Researcher: The target is small ribosomal subunit protein bS6 from Chlamydiota.

Target sequence: MKKKTGQLYEGAYVFSVTLSEDARRKALEKVTSGITNYGGEVLKIHDQGRKKLAYTIRGAREGYYYFIYFTVAPEAIAELWREYHLNEDLLRFMTLKASAVKEVLEFATLPE

Starting minibinder sequence: GRKIKIAVKASKEDARLFMMADEDNPKYAKDPELQEEFKKLIDEGFEPIAIIEEDDEYYVIFEKEE

In silico complex, binder last:
Amino acid sequence: MKKKTGQLYEGAYVFSVTLSEDARRKALEKVTSGITNYGGEVLKIHDQGRKKLAYTIRGAREGYYYFIYFTVAPEAIAELWREYHLNEDLLRFMTLKASAVKEVLEFATLPE
Amino acid sequence: GRKIKIAVKASKEDARLFMMADEDNPKYAKDPELQEEFKKLIDEGFEPIAIIEEDDEYYVIFEKEE
């Protein structure tokens, strides 16, 4: 079984700003360990820092954003989603199929 | 209380834009009908908690406490 035959994904993860730095580090490790536990590989982590949200999530108006490029068998995505859904430190997450690992993230502003 | 969940189908582009909406980039979607649907749900008290992919379709998952 070849580990590098998995699908490439871009994941975004928003953590509560009420977490201590240590708790936030552990929460991020839980996310990355989940990926590797399902046979995936974490390729790149972008720490995007603390951002103000356009809307409230679970009472929070800010969050810590991380973007992770990783590979995993597509079957594992549903399992990861179930784990993330139960994770109270994780305010919001996103998983998108990706075609390439982005070494630099730039977020375009949409025209009004 | 109970939690009410709603899944809204979105293009990959619109799902990514909605994830990235913030104080400096407040637009939720490029598709104007989807923009209005997202705004309506948020105004009704729904909170977007996840964006997931299933079978090459993308869904924004909203949740509200009753």

None of these binders has been made or tested; structures and binding outcomes alike are predictions.

Is predicted binding lost on changing binder Met19 to Phe?

Modeller: No, predicted binding improves, and Phe19 is carried forward. In the binder's first helix, Met19 rests against target Ala12, Arg92, Phe93 and Met94. Phe keeps those neighbours and also reaches target Val14 and Tyr65, although a backbone hydrogen bond to Arg92 drops out. The ring probably fills this largely hydrophobic pocket better.

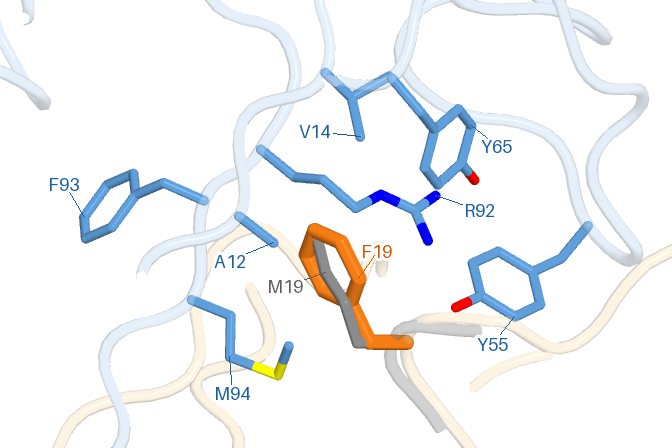
Binder Met19 to Phe, with the old side chain gray, the new one orange, and target residues including Val14, Tyr65 and Phe93 blue. Throughout, dashed lines are the polar contacts of just the one model drawn; the text counts only contacts that most of the models share.

Researcher: Which binds more tightly, the best design so far or a variant with Phe19 to Met, Asp22 to Thr and Tyr28 to Phe?

Modeller: The best design so far is predicted to. Binder Met19 gives up side-chain contact with target Val14 and Tyr65. In the binder's loop, Thr22 gains target Phe107, while Phe28 lies against target Tyr55 as Tyr does. Losing the ring at 19 is a plausible cause, but this variant cannot separate the replacements.

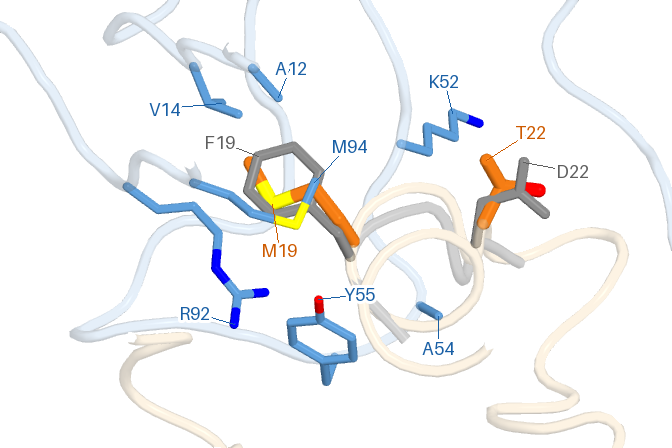
Binder Phe19 to Met and Asp22 to Thr, with target Val14, Lys52, Ala54 and Met94.

Researcher: Does combining Asp22 to Thr, Pro48 to Glu and Ala50 to Asp raise, lower or preserve binding?

Modeller: It raises predicted binding, and all three are kept. Binder Asp22 only grazes target Lys51 through Ala54, whereas Thr22 meets target Phe107. On the binder's second strand, Glu48 trades proline's contacts with target Tyr55 and Ile57 for a salt bridge to target Arg92. Binder Ala50 touches target Phe93, while Asp50 instead hydrogen-bonds to target Trp81 and His85. Any of these could contribute.

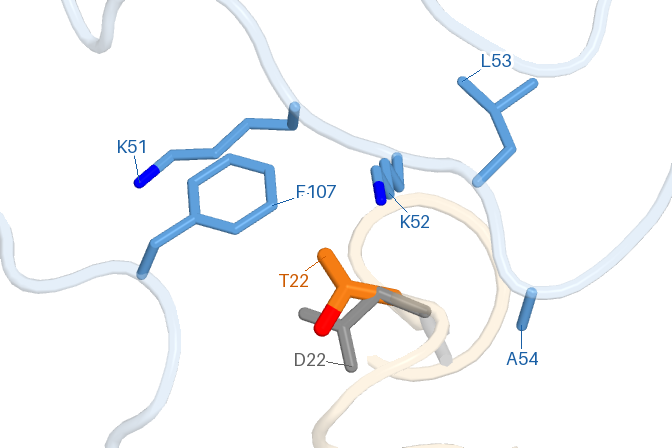
Binder Asp22 to Thr, with target Lys51 through Ala54 and Phe107.

Researcher: Is binding lost with Phe18 to Val, Lys27 to Asn and Tyr58 to Asp?

Modeller: Yes, predicted binding falls sharply, and no reliable bound arrangement emerges. Beforehand, binder Phe18 sits against target Tyr55, binder Lys27 hydrogen-bonds to the backbone of target Glu112, and binder Tyr58 engages target Leu96 and Lys97. Removing both aromatic rings may be costly, but the new contacts are unknown.

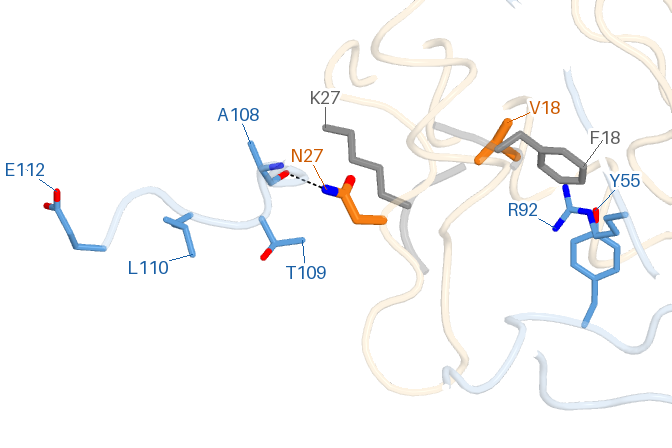
Binder Lys27 to Asn and Phe18 to Val, with target Tyr55, Leu110 and Glu112.

Researcher: Compare a variant carrying Phe19 to Trp, Glu23 to Gln and Ile42 to Val with the best design so far. Which binds more tightly?

Modeller: The best design so far, by a wide predicted margin; the variant cannot be placed on the target with confidence. Trp may overfill the pocket around binder Phe19. Gln lacks the charge that pairs binder Glu23 with target Lys52, and Val shortens binder Ile42, which reaches target Tyr55 from the second helix. None of these explanations is isolated.

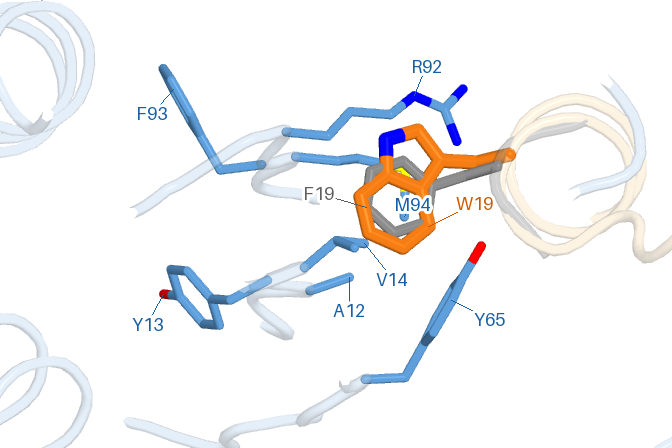
Binder Phe19 to Trp, with target Ala12, Val14, Tyr65 and Phe93.

Researcher: Does Arg16 to His raise, lower or preserve binding?

Modeller: It lowers predicted binding. From the binder's first helix, Arg16 forms a salt bridge with target Glu10 and lies along target Met94 and Leu96. His keeps that hydrophobic contact and adds target Phe67 and Phe107, but offers Glu10 only a hydrogen bond. The charge seems worth more than the added contact.

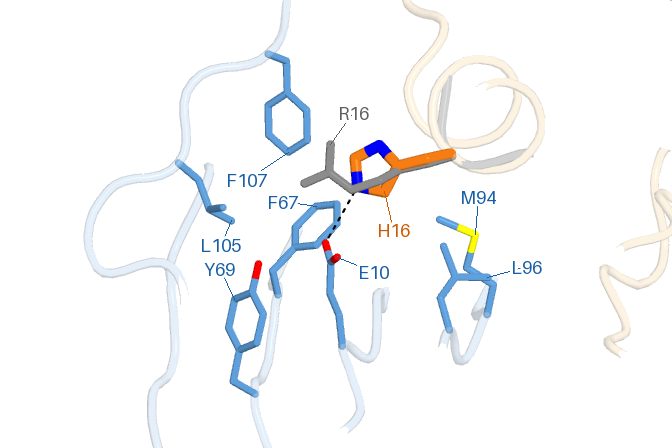
Binder Arg16 to His, with target Glu10, Phe67, Met94 and Leu96.

Researcher: Is binding lost with Thr22 to Met?

Modeller: Yes, modelled binding declines steeply. This binder loop residue still touches target Phe107 and now reaches target Lys51 and Tyr65 too, so the contacts don't explain the drop. A long, flexible side chain may be hard to accommodate here.

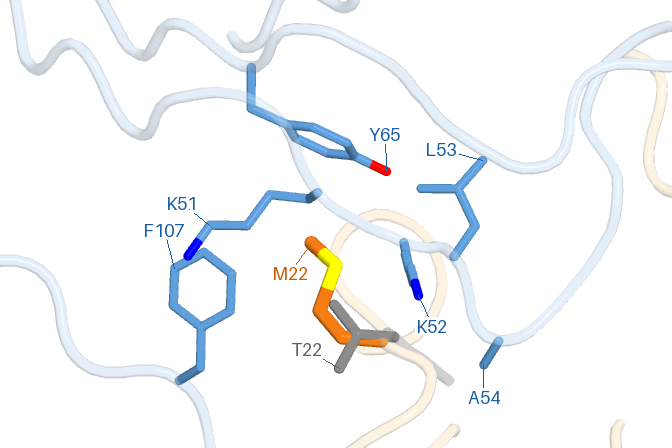
Binder Thr22 to Met, with target Lys51, Tyr65 and Phe107.

Researcher: Which holds the target more tightly, a variant with Phe18 to Ile, Ala21 to Leu and Lys27 to Arg, or the best design so far?

Modeller: The predictions strongly favor the best design so far, and give the variant no trustworthy complex. The original binder residues 18, 21 and 27 hydrogen-bond to target Tyr55, Ala54 and Glu112 respectively, each bond involving backbone. Losing the ring beside Tyr55 or crowding the binder's loop could matter, but the cause stays uncertain.

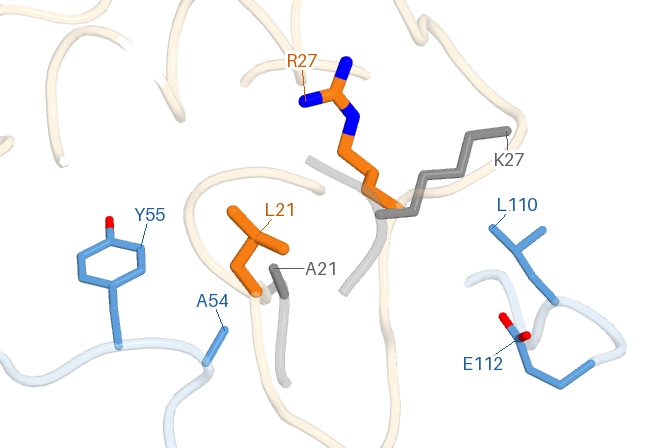
Binder Ala21 to Leu and Lys27 to Arg, with target Ala54, Tyr55, Leu110 and Glu112.

Researcher: Does Phe19 to Met alone raise, lower or preserve binding?

Modeller: It greatly lowers predicted binding. Met again fails to cover target Val14 and Tyr65, and the backbone hydrogen bond to target Arg92 disappears. Binder Asp50 also loses target Trp81. This single replacement supports the idea that the pocket prefers a phenyl ring.

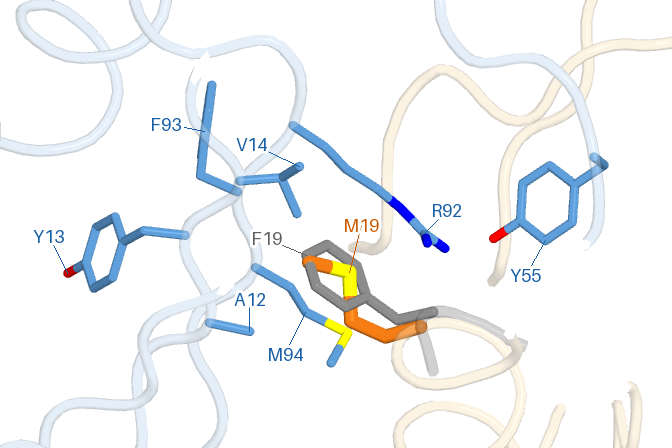
Binder Phe19 to Met, with target Ala12, Val14, Arg92 and Phe93.

Researcher: Is binding lost with Arg16 to Tyr?

Modeller: Yes, a large loss is predicted. Binder Tyr16 settles against target Phe67, Met94 and Phe107 but leaves target Glu10 and Leu96. His retains a hydrogen bond to Glu10 and suffers less, which suggests that this carboxylate needs a partner, ideally a positive one.

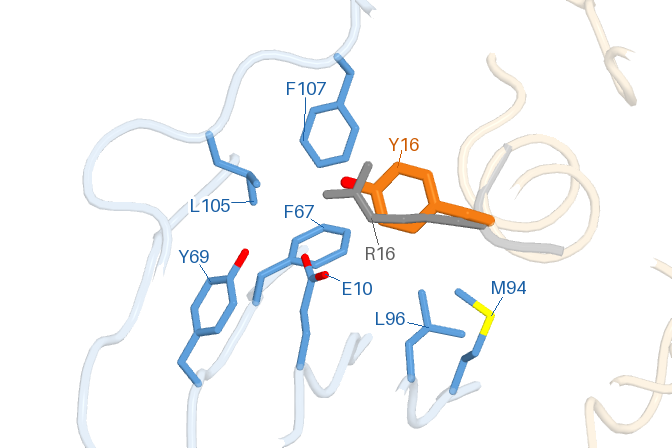
Binder Arg16 to Tyr, with target Glu10, Phe67, Met94 and Phe107.

Researcher: Compare the Ala15 to Met variant with the best design so far. Which binds more tightly?

Modeller: The variant is predicted to, and it becomes the best design so far. In the binder's first helix, Ala15 hardly reaches target Met94, whereas Met15 extends to target Leu96, plausibly burying more hydrophobic surface. Elsewhere, binder Glu23 gains a salt bridge to target Arg61, binder Asn25 meets target Leu110, and binder Glu48 hydrogen-bonds to target Tyr55. Binder Phe18 and Ala21 lose backbone hydrogen bonds, apparently a tolerable cost.

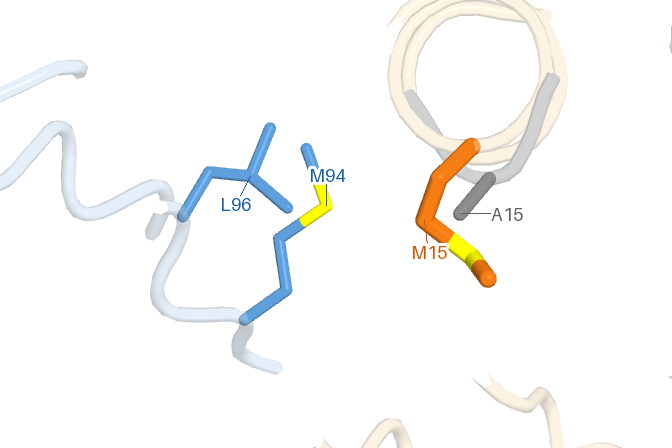
Binder Ala15 to Met, with target Met94 and Leu96.

Researcher: Do Lys12 to Arg, Met20 to Phe and Tyr28 to Pro together raise, lower or preserve binding?

Modeller: They lower predicted binding severely. In the binder's first helix, both replacements keep the old contacts, with Arg12 adding a salt bridge to target Glu10 and Phe20 adding target Lys51. However, binder Pro28 loses target Ala54, and the loop gives up contact with target Phe107, its salt bridge to Lys52 and its hydrogen bond to Ala108. Proline may distort the loop, though the other replacements could share the blame.

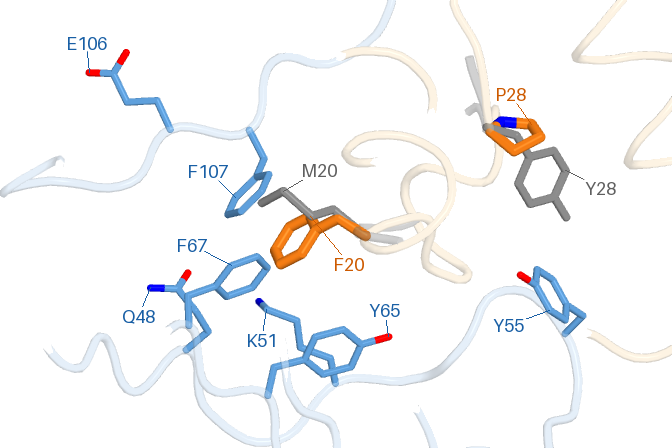
Binder Met20 to Phe and Tyr28 to Pro, with target Lys51, Tyr55, Phe67 and Phe107.

Researcher: Is binding lost with Asp24 to Glu?

Modeller: No, predicted binding is about the same, and Asp24 stays. Neither side chain makes lasting contact with the target from this binder loop position, so lengthening it while keeping the charge probably matters little.

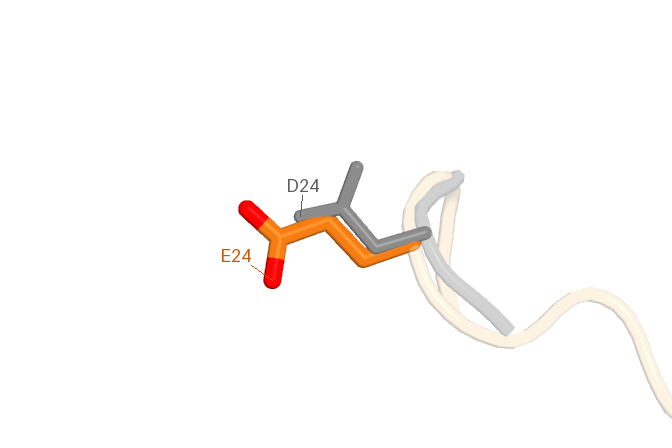
Binder Asp24 to Glu, with no target residue near enough to draw.

Researcher: Which binds more tightly, the Tyr28 to Ile variant or the best design so far?

Modeller: The best design so far is expected to. Binder Tyr28 leans on target Ala54, while Ile finds no steady partner. Neighbouring loop residues lose contact with target Phe107 and Leu110 and the salt bridge to target Lys52. As with proline, this suggests that the ring helps position the loop.

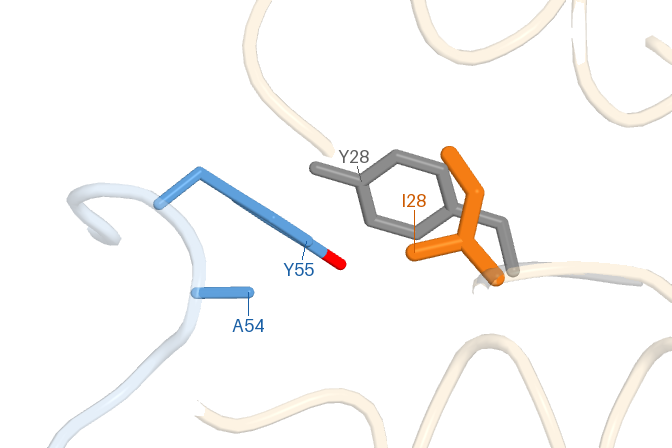
Binder Tyr28 to Ile, with target Ala54 and Tyr55.

Researcher: Does Glu48 to Pro raise, lower or preserve binding?

Modeller: It lowers computed binding by a large amount. Binder Pro48 still touches target Tyr55 and Arg92, but cannot supply glutamate's hydrogen bond to the former or salt bridge to the latter. Binder Glu23 also loses its salt bridge to target Lys52. Reversing this replacement alone shows that Glu48 matters to the prediction, probably through its carboxylate.

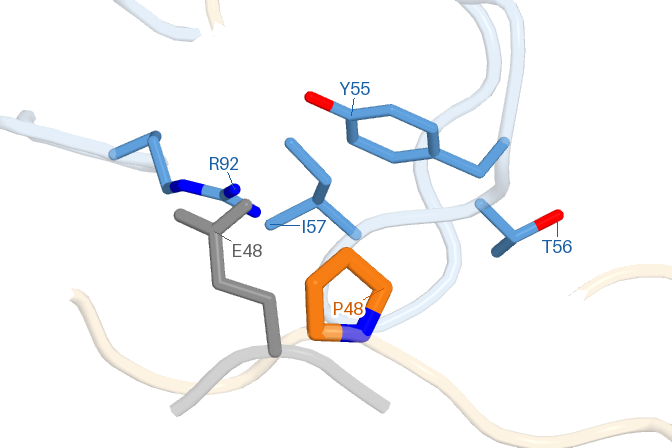
Binder Glu48 to Pro, with target Tyr55, Ile57 and Arg92.

Researcher: Is binding lost with Asp50 to Glu?

Modeller: Yes, predicted binding declines. Binder Glu50 remains against target Trp81 and His85 but no longer hydrogen-bonds to either. The charge is unchanged, so the extra methylene probably moves the carboxylate out of position.

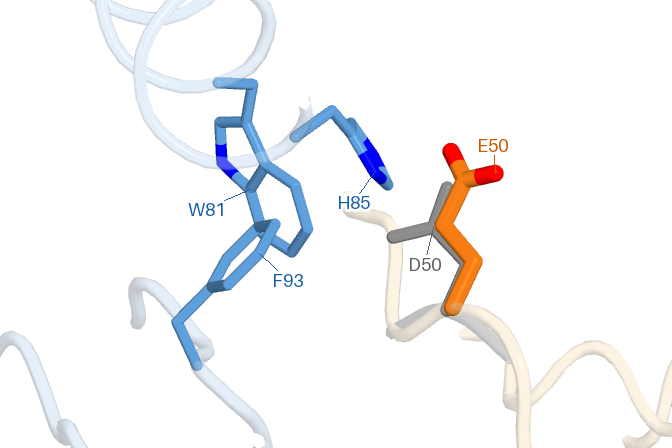
Binder Asp50 to Glu, with target Trp81, His85 and Phe93.

Researcher: Compare a variant carrying Lys27 to Val, Asp56 to Glu and Tyr58 to Leu with the best design so far. Which binds more tightly?

Modeller: The best design so far, according to the predictions. Binder Glu56 loses aspartate's salt bridge to target Lys97. On the binder's third strand, Leu58 keeps target Leu96 but loses tyrosine's hydrogen bond to the Lys97 backbone. Binder Lys27 has no steady partner by now, and Val only brushes target Leu110. The losses around Lys97 may be responsible, though no replacement is isolated.

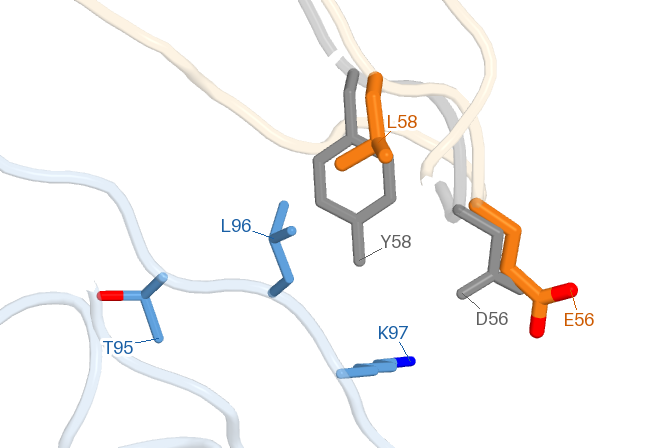
Binder Tyr58 to Leu and Asp56 to Glu, with target Thr95, Leu96 and Lys97.

Researcher: Which design is best overall?

Modeller: The one combining Ala15 to Met, Met19 to Phe, Asp22 to Thr, Pro48 to Glu and Ala50 to Asp. It is predicted to bind far better than the starting design, with a confidently modelled interface.

Final sequence: GRKIKIAVKASKEDMRLFFMATEDNPKYAKDPELQEEFKKLIDEGFEEIDIIEEDDEYYVIFEKEE

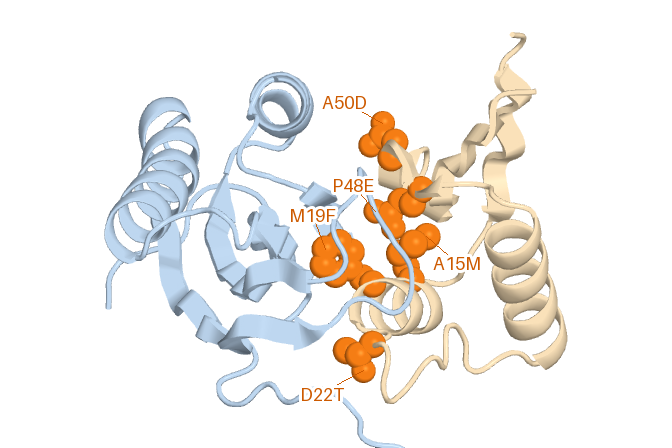
The whole final complex, with the target pale blue, the binder pale orange and side chains that differ from the start as orange spheres.

Researcher: What does this target want from a binder?

Modeller: On the binder's first helix, the predictions favor Phe19 in the pocket lined by target Val14, Tyr65 and Phe93, hydrophobic Met15 against target Leu96, and positive Arg16 opposite target Glu10. On its second strand, they favor well-placed carboxylates: Glu48 for target Arg92 and Tyr55, and the shorter Asp50 for target Trp81 and His85. The binder's loop does best with compact Thr22 and aromatic Tyr28, while position 24 accepts either acid. Binder Phe18, Glu23, Asp56 and Tyr58 look worth keeping, though that evidence comes only from combined replacements.

The predictions disfavor Met at binder positions 19 or 22, His or Tyr at 16, Ile at 28, Pro at 48 and Glu at 50. They favor side chains whose size and charge match their partners over those that simply touch more of the target.